# Side-chain preferences of a minibinder for 2-C-methyl-D-erythritol 2,4-cyclodiphosphate synthase

A helical phenylalanine, set beside a loop rich in charged residues, marked the site examined on bacterial 2-C-methyl-D-erythritol 2,4-cyclodiphosphate synthase. A 71-residue minibinder faced this surface with its N-terminal loop and first two helices. All structures and effects on binding described here were computed predictions, and none was measured.

Target sequence: MIRVGIGYDLHRLKKNCRLIIGGIEINSEFGAYSHSDGDCLLHALVDAMLGAAGLGDIGEYFPDTDERFRNVGSSFFVTKTLDLINKNGFKIINMDATILLERPKLVNYKQIIKKNIANLLNISEHLVNIKAKTNEKIGEIGESLAIASYVVVLLEG

Starting binder sequence: QIDLTIDDYLKLMAYRIRQAERVGGGNPEARRDFVRLAQRAYRQAMAMADQMTPAQRRRLRSLLRRLEALQ

Predicted complex (target, then binder):
Amino acid sequence: MIRVGIGYDLHRLKKNCRLIIGGIEINSEFGAYSHSDGDCLLHALVDAMLGAAGLGDIGEYFPDTDERFRNVGSSFFVTKTLDLINKNGFKIINMDATILLERPKLVNYKQIIKKNIANLLNISEHLVNIKAKTNEKIGEIGESLAIASYVVVLLEG
Amino acid sequence: QIDLTIDDYLKLMAYRIRQAERVGGGNPEARRDFVRLAQRAYRQAMAMADQMTPAQRRRLRSLLRRLEALQ
Repeated sequence: MIRVGIGYDLHRLKKNCRLIIGGIEINSEFGAYSHSDGDCLLHALVDAMLGAAGLGDIGEYFPDTDERFRNVGSSFFVTKTLDLINKNGFKIINMDATILLERPKLVNYKQIIKKNIANLLNISEHLVNIKAKTNEKIGEIGESLAIASYVVVLLEG
Repeated sequence: QIDLTIDDYLKLMAYRIRQAERVGGGNPEARRDFVRLAQRAYRQAMAMADQMTPAQRRRLRSLLRRLEALQ
């Protein structure tokens, strides 16, 4: 049976914060201001995986109030979520993602992001697609006040 | 709530040690926080010490040496 899940996440951007996207540090003046590493792409991926499996959302499994998860890498959430959906009899078919970020340009990072996510999910790279878009200088993303990510995941099981 | 294994706590310990090593002296507050969190992961792994394999114990000792070098 084929199942679809969608995930969305947004983080505020601030100067002198690290910008981590898909587990990869991006050279940037601005980064995500967060209690975690601020990786909105991986957070959205976790939500999409959980949604496709019908298991709820990231906050139910990795709440901000759980001290065990303070200052962990978001890759940890992805690998634990993969274990959870696998235990529930699901396999990842593919995923597609859109990163909304006004700057910097991500063209030189998309391939290493794709490779890192494929490794985290234990799937072939061609099953991971990464798109990057500006918001045409409109709104919070367009003013470089936020980064957002949408992820769609297909599962079979 | 999700259950964590010995390997999960070793991964958390390793990640936090690596972050403390990365920031070094340039951000002492962040370094102290990562060290503190690595120490917590160590204690959580030690609560399961009777269940550790020899390989897990060797990894724990290696991580502990790195953690002590940060203090």

Each candidate was made by mutating the best design so far and was then compared with it.

## The N-terminal loop and helix 2

The first candidate, p.Ile2Leu with p.Asp33Leu, came out far behind the starting design in the prediction. Binder Ile2 had rested against target Phe62, Phe69 and Lys80, with a backbone hydrogen bond to Arg68. In helix 2, Asp33 had formed a salt bridge with target Arg70 and a hydrogen bond with Asn71, neither of which a leucine side chain can supply. The candidate could not be placed reliably on the target, and the two effects were not separable.

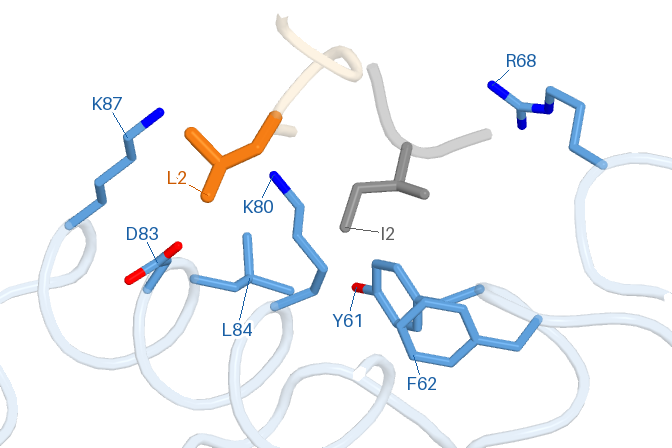
p.Ile2Leu, superimposed on the earlier pose near target Tyr61, Phe62, Arg68 and Lys80, with the old side chain gray, the new one orange and target residues blue. In every panel, a dashed line is a polar contact in that particular model; a bond that most other predictions lack is treated as absent in the text.

Combining p.Leu4Ile with p.Leu37Phe was expected to hurt severely. Binder Leu4, in the loop, had nestled among target Arg68, Phe69 and Phe76, while Leu37 in helix 2 lay against target Arg70 and Asn71. Both replacements remained hydrophobic, which suggested a problem of shape or bulk, but no dependable complex emerged to confirm this.

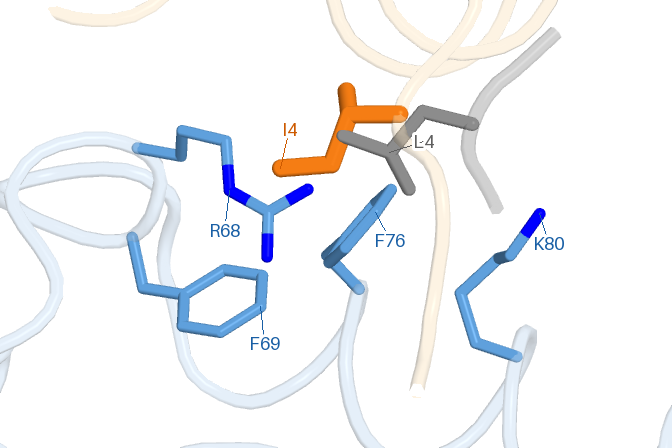
p.Leu4Ile beside target Arg68, Phe69, Phe76 and Lys80.

## The target-facing side of helix 1

The candidate carrying p.Asp8His and p.Tyr9Phe fell far behind in the prediction. Binder Asp8 had packed against target Phe76 and Lys80 and paired with the lysine's charge, whereas Tyr9 had only grazed target Arg68. A mostly neutral histidine would forfeit the salt bridge. That was a plausible cause, although the second mutation and an uncertain binding geometry left it unproven.

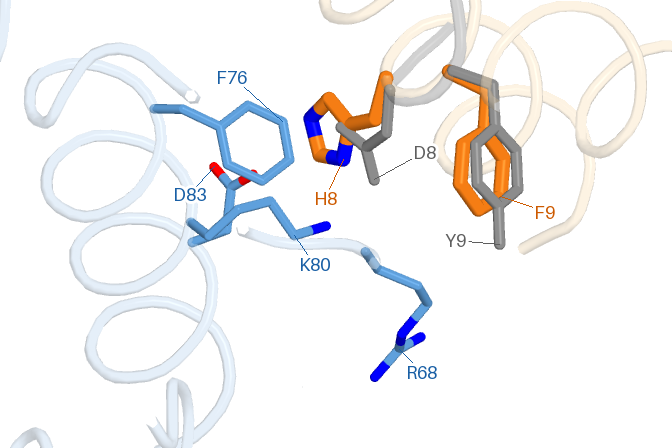
p.Asp8His and p.Tyr9Phe, overlaid on the earlier pose, with target Arg68, Phe76, Lys80 and Asp83.

On its own, p.Tyr15Phe was expected to hurt. The binder's tyrosine had covered target Val72 and Gly73, and the phenylalanine variant had no trustworthy placement. Since the ring was retained, the hydroxyl appeared to matter, but the contacts did not reveal why.

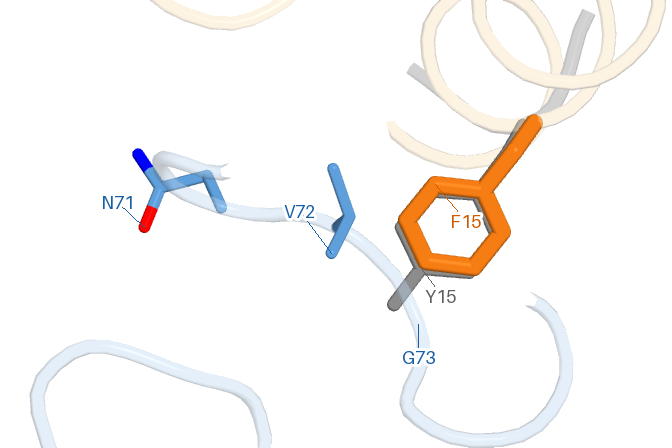
p.Tyr15Phe next to target Asn71, Val72 and Gly73.

Together, p.Asp8Arg and p.Arg16His came out far behind in the prediction. Binder Arg16 had donated hydrogen bonds to the target backbone at Arg68 and Arg70, which the shorter histidine might not reach. Arginine at position 8 would also bring a positive charge toward target Lys80, the aspartate's former partner. Either change could have accounted for the unresolved binding mode.

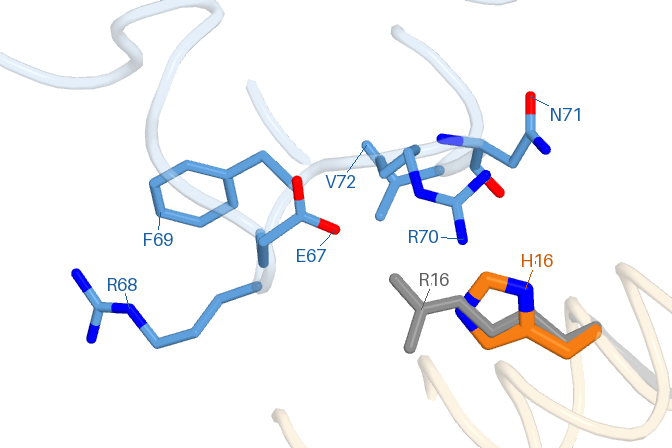
p.Arg16His, superimposed on the earlier pose, alongside target residues Glu67 to Val72.

## Around target Glu67, Arg68 and Phe69

The pair p.Lys11Glu and p.Arg40Phe came out ahead in the prediction, and both mutations were carried forward. In helix 2, binder Arg40 gave up a salt bridge with target Glu67, and the new ring packed against Glu67 and Arg68, whose side chains offer nonpolar carbon beneath their charged tips. Position 11 in helix 1 made no persistent contact before or after, although reversing its charge might have suited this largely basic site.

Elsewhere, binder Ile2 gained target Tyr61 and lost Lys80, binder Tyr9 settled onto target Arg68, and binder Arg16 gained a hydrogen bond to the target's Glu67 backbone. Neither mutation could be credited alone.

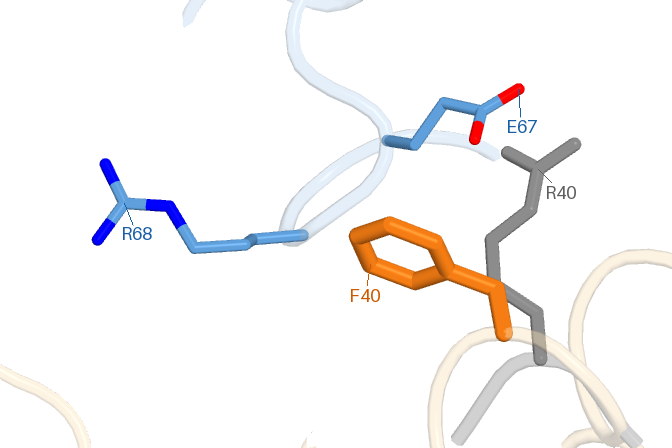
p.Arg40Phe with target Glu67 and Arg68.

The loop mutation p.Leu4Val was expected to hurt relative to this new design. Leucine had spanned target Arg68, Phe69 and Phe76, but the shorter valine reached only Phe69. The backbone hydrogen bond from binder Ile2 to target Arg68 also disappeared, as did packing of binder Leu37 on target Glu67. Binder Ile2 and Asp3 picked up contacts with target Lys80, and Asp3 formed a salt bridge with target Lys87, apparently without making up the loss.

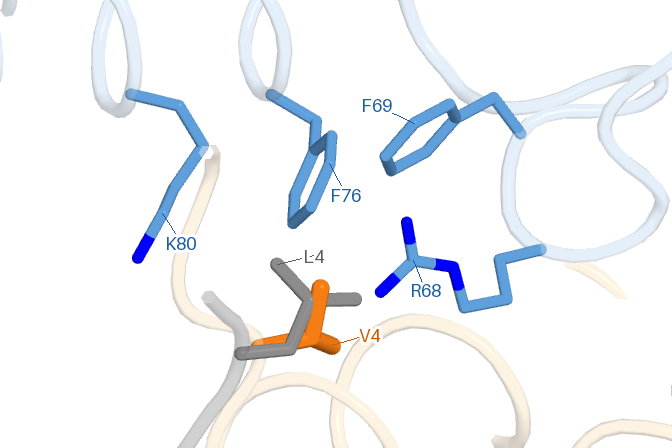
p.Leu4Val among target Arg68, Phe69, Phe76 and Lys80.

With p.Asp8Asn and p.Leu12Tyr, the design dropped far behind in the prediction and had no credible docked position. Asparagine would lack the charge that had paired binder Asp8 with target Lys80. A turn further along helix 1, Leu12 had sat against target Val72 and Phe76, where a large ring with a polar tip may have fitted poorly.

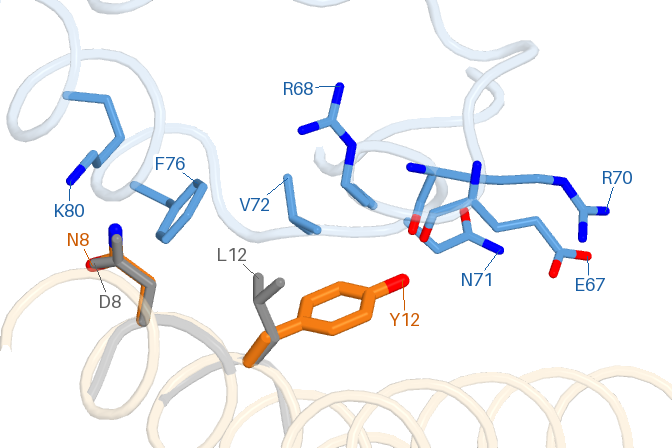
p.Leu12Tyr and p.Asp8Asn, overlaid on the earlier pose, near target Arg68, Val72, Phe76 and Lys80.

Tested alone, p.Ile2Leu came out behind in the prediction. In the best design so far, the isoleucine touched target Tyr61 and Phe69. Leucine touched Phe62 instead, while keeping the backbone hydrogen bond to Arg68. Because the two residues are isomers, the position of the branch probably influenced the fit against this aromatic patch.

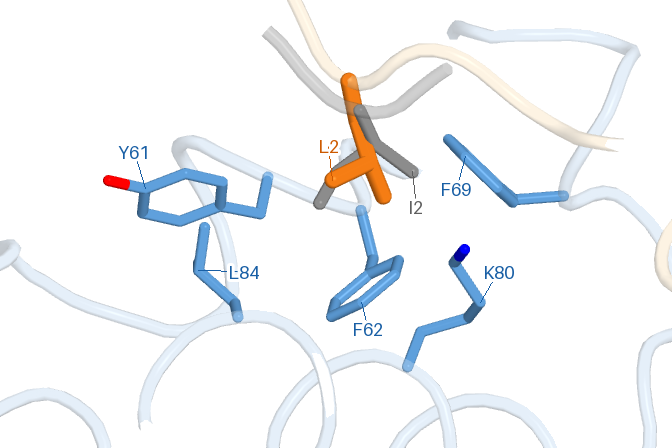
p.Ile2Leu with target Tyr61, Phe62, Phe69, Lys80 and Leu84.

## From target Arg18 to Phe76

The helix 1 mutation p.Gln19Glu was expected to help and was retained. A hydrogen bond from the binder's glutamine to target Arg18 became a salt bridge. Glutamate added a complementary charge with almost no change in shape, which likely explained the gain. It may also have eased repulsion between target Arg18 and nearby binder Arg22.

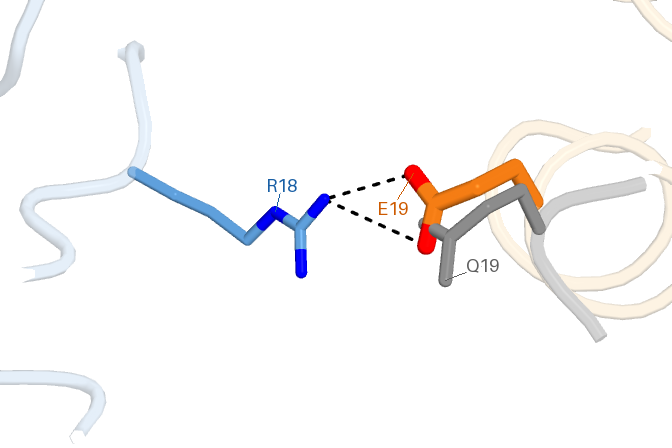
p.Gln19Glu opposite target Arg18.

The prediction put p.Leu4Phe with p.Tyr15Met far behind. Phenylalanine may have crowded the space that binder Leu4 had occupied between target Arg68, Phe69 and Phe76, while methionine removed the flat ring lying over target Val72 and Gly73. The modelled complex was too uncertain to distinguish these explanations.

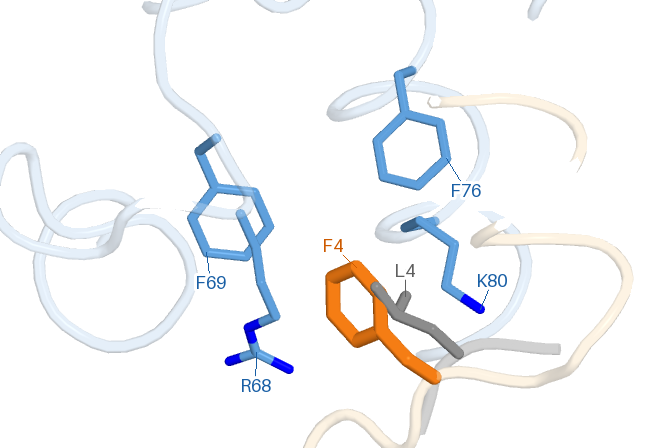
p.Leu4Phe near target Arg68, Phe69, Phe76 and Lys80.

The single mutation p.Leu12Phe was expected to hurt. The ring kept leucine's contacts with target Val72 and Phe76 and added Phe69. However, target Arg68 lost its hydrogen bond with the binder's Ile2 backbone and its packing with binder Tyr9, and binder Arg16 switched from the backbone of target Glu67 to that of Arg68. The extra bulk seemed to gain local contact at its neighbours' expense.

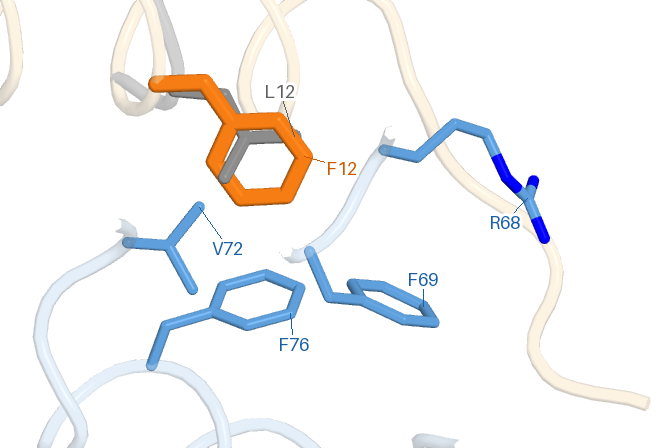
p.Leu12Phe beside target Arg68, Phe69, Val72 and Phe76.

A candidate bearing p.Leu12Ile and p.Ala69Pro came out ahead in the prediction and became the best design so far. Isoleucine met target Val72 and Phe76 just as leucine had, and binder position 69, near the end of helix 3, had no lasting target contact in either form. Binder Ile2 lost its contact with target Phe69. These observations did not explain the improvement, which could have come from either mutation or both.

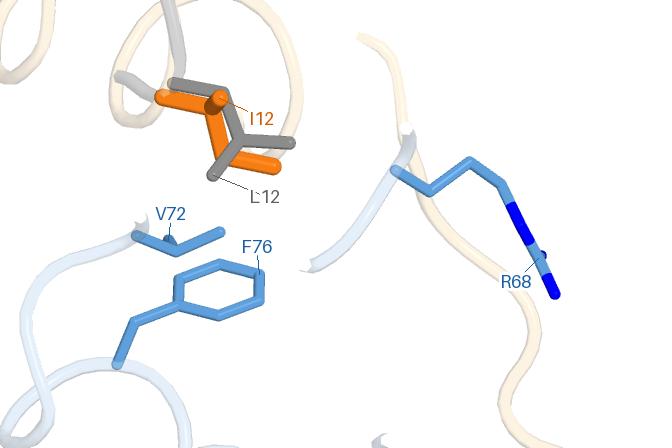
p.Leu12Ile with target Arg68, Val72 and Phe76.

## The scaffold and the charged flanks

Introducing p.Val23Ile and p.Leu60Val left the prediction essentially level, and the pair was not kept. Neither binder position, in helices 1 and 3 respectively, engaged the target consistently before or after. Conservative hydrophobic exchanges outside the interface thus appeared tolerable here.

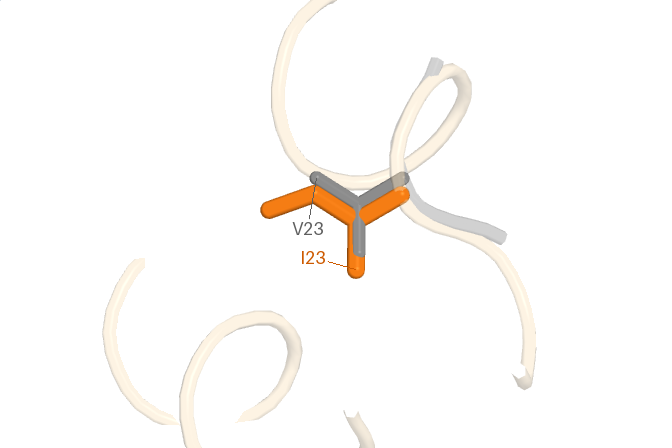
p.Val23Ile, with no target residue near enough to be drawn.

The combination of p.Leu4Ala and p.Glu19Gln was expected to hurt greatly, and it gave no reliable complex. Alanine removed most of the side chain that had reached target Arg68, Phe69 and Phe76, while glutamine withdrew the charge facing target Arg18. The reversion undid an earlier gain, and the valine result suggested that shortening position 4 also contributed.

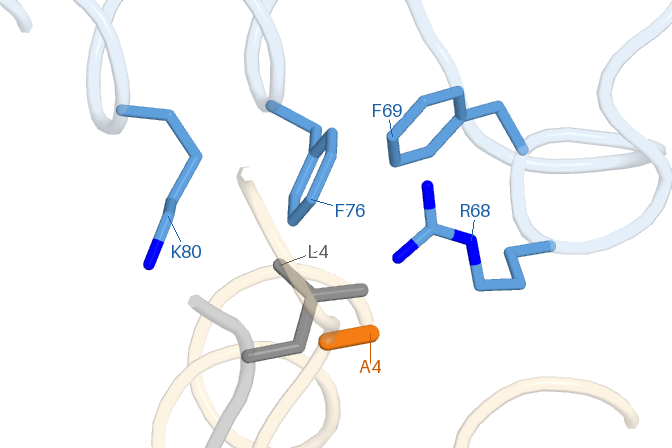
p.Leu4Ala facing target Arg68, Phe69, Phe76 and Lys80.

The double mutation p.Asp8Tyr and p.Arg36Tyr came out far behind in the prediction. Binder Asp8 had paired with target Lys80, and Arg36 in helix 2 with target Glu67, despite lying near the like charge of target Arg70. Losing these salt bridges may have outweighed any relief of repulsion, although the new contacts could not be established.

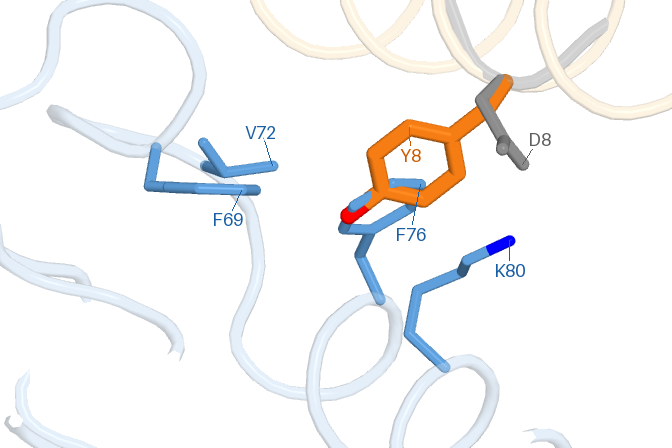
p.Asp8Tyr, superimposed on the earlier pose, with target Phe69, Val72, Phe76 and Lys80.

## The interface as a whole

The best design overall carried p.Lys11Glu, p.Leu12Ile, p.Gln19Glu, p.Arg40Phe and p.Ala69Pro. It came out far ahead of the start in the prediction, with a confidently modelled interface in which binder Glu11 also touched target Phe76.

Final binder sequence: QIDLTIDDYLEIMAYRIREAERVGGGNPEARRDFVRLAQFAYRQAMAMADQMTPAQRRRLRSLLRRLEPLQ

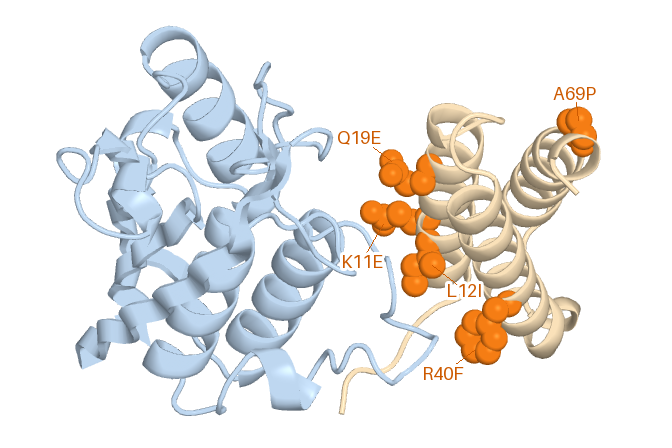
The final complex, with the target pale blue, the binder pale orange and side chains that differ from the start shown as orange spheres.

The predictions favored aliphatic side chains of particular shapes against the target's hydrophobic residues: binder Ile2 on Tyr61 and Phe62, Leu4 on Phe69 and Phe76, and isoleucine or leucine at position 12 on Val72 and Phe76. Tyrosine was preferred at binder position 15, over target Val72 and Gly73. Around this core, the clearest gain came from binder Glu19 opposite target Arg18. The favored design also paired binder Asp8, Asp33 and Arg36 with target Lys80, Arg70 and Glu67, respectively, held the target loop's backbone with Arg16, and laid Phe40 on target Glu67 and Arg68, although none of these positions was varied alone.

The predictions disfavored shortening or reshaping binder Leu4, leucine at position 2, aromatic rings at position 12 and removal of the Tyr15 hydroxyl. Every candidate that replaced Asp8, always alongside another mutation, also came out far behind.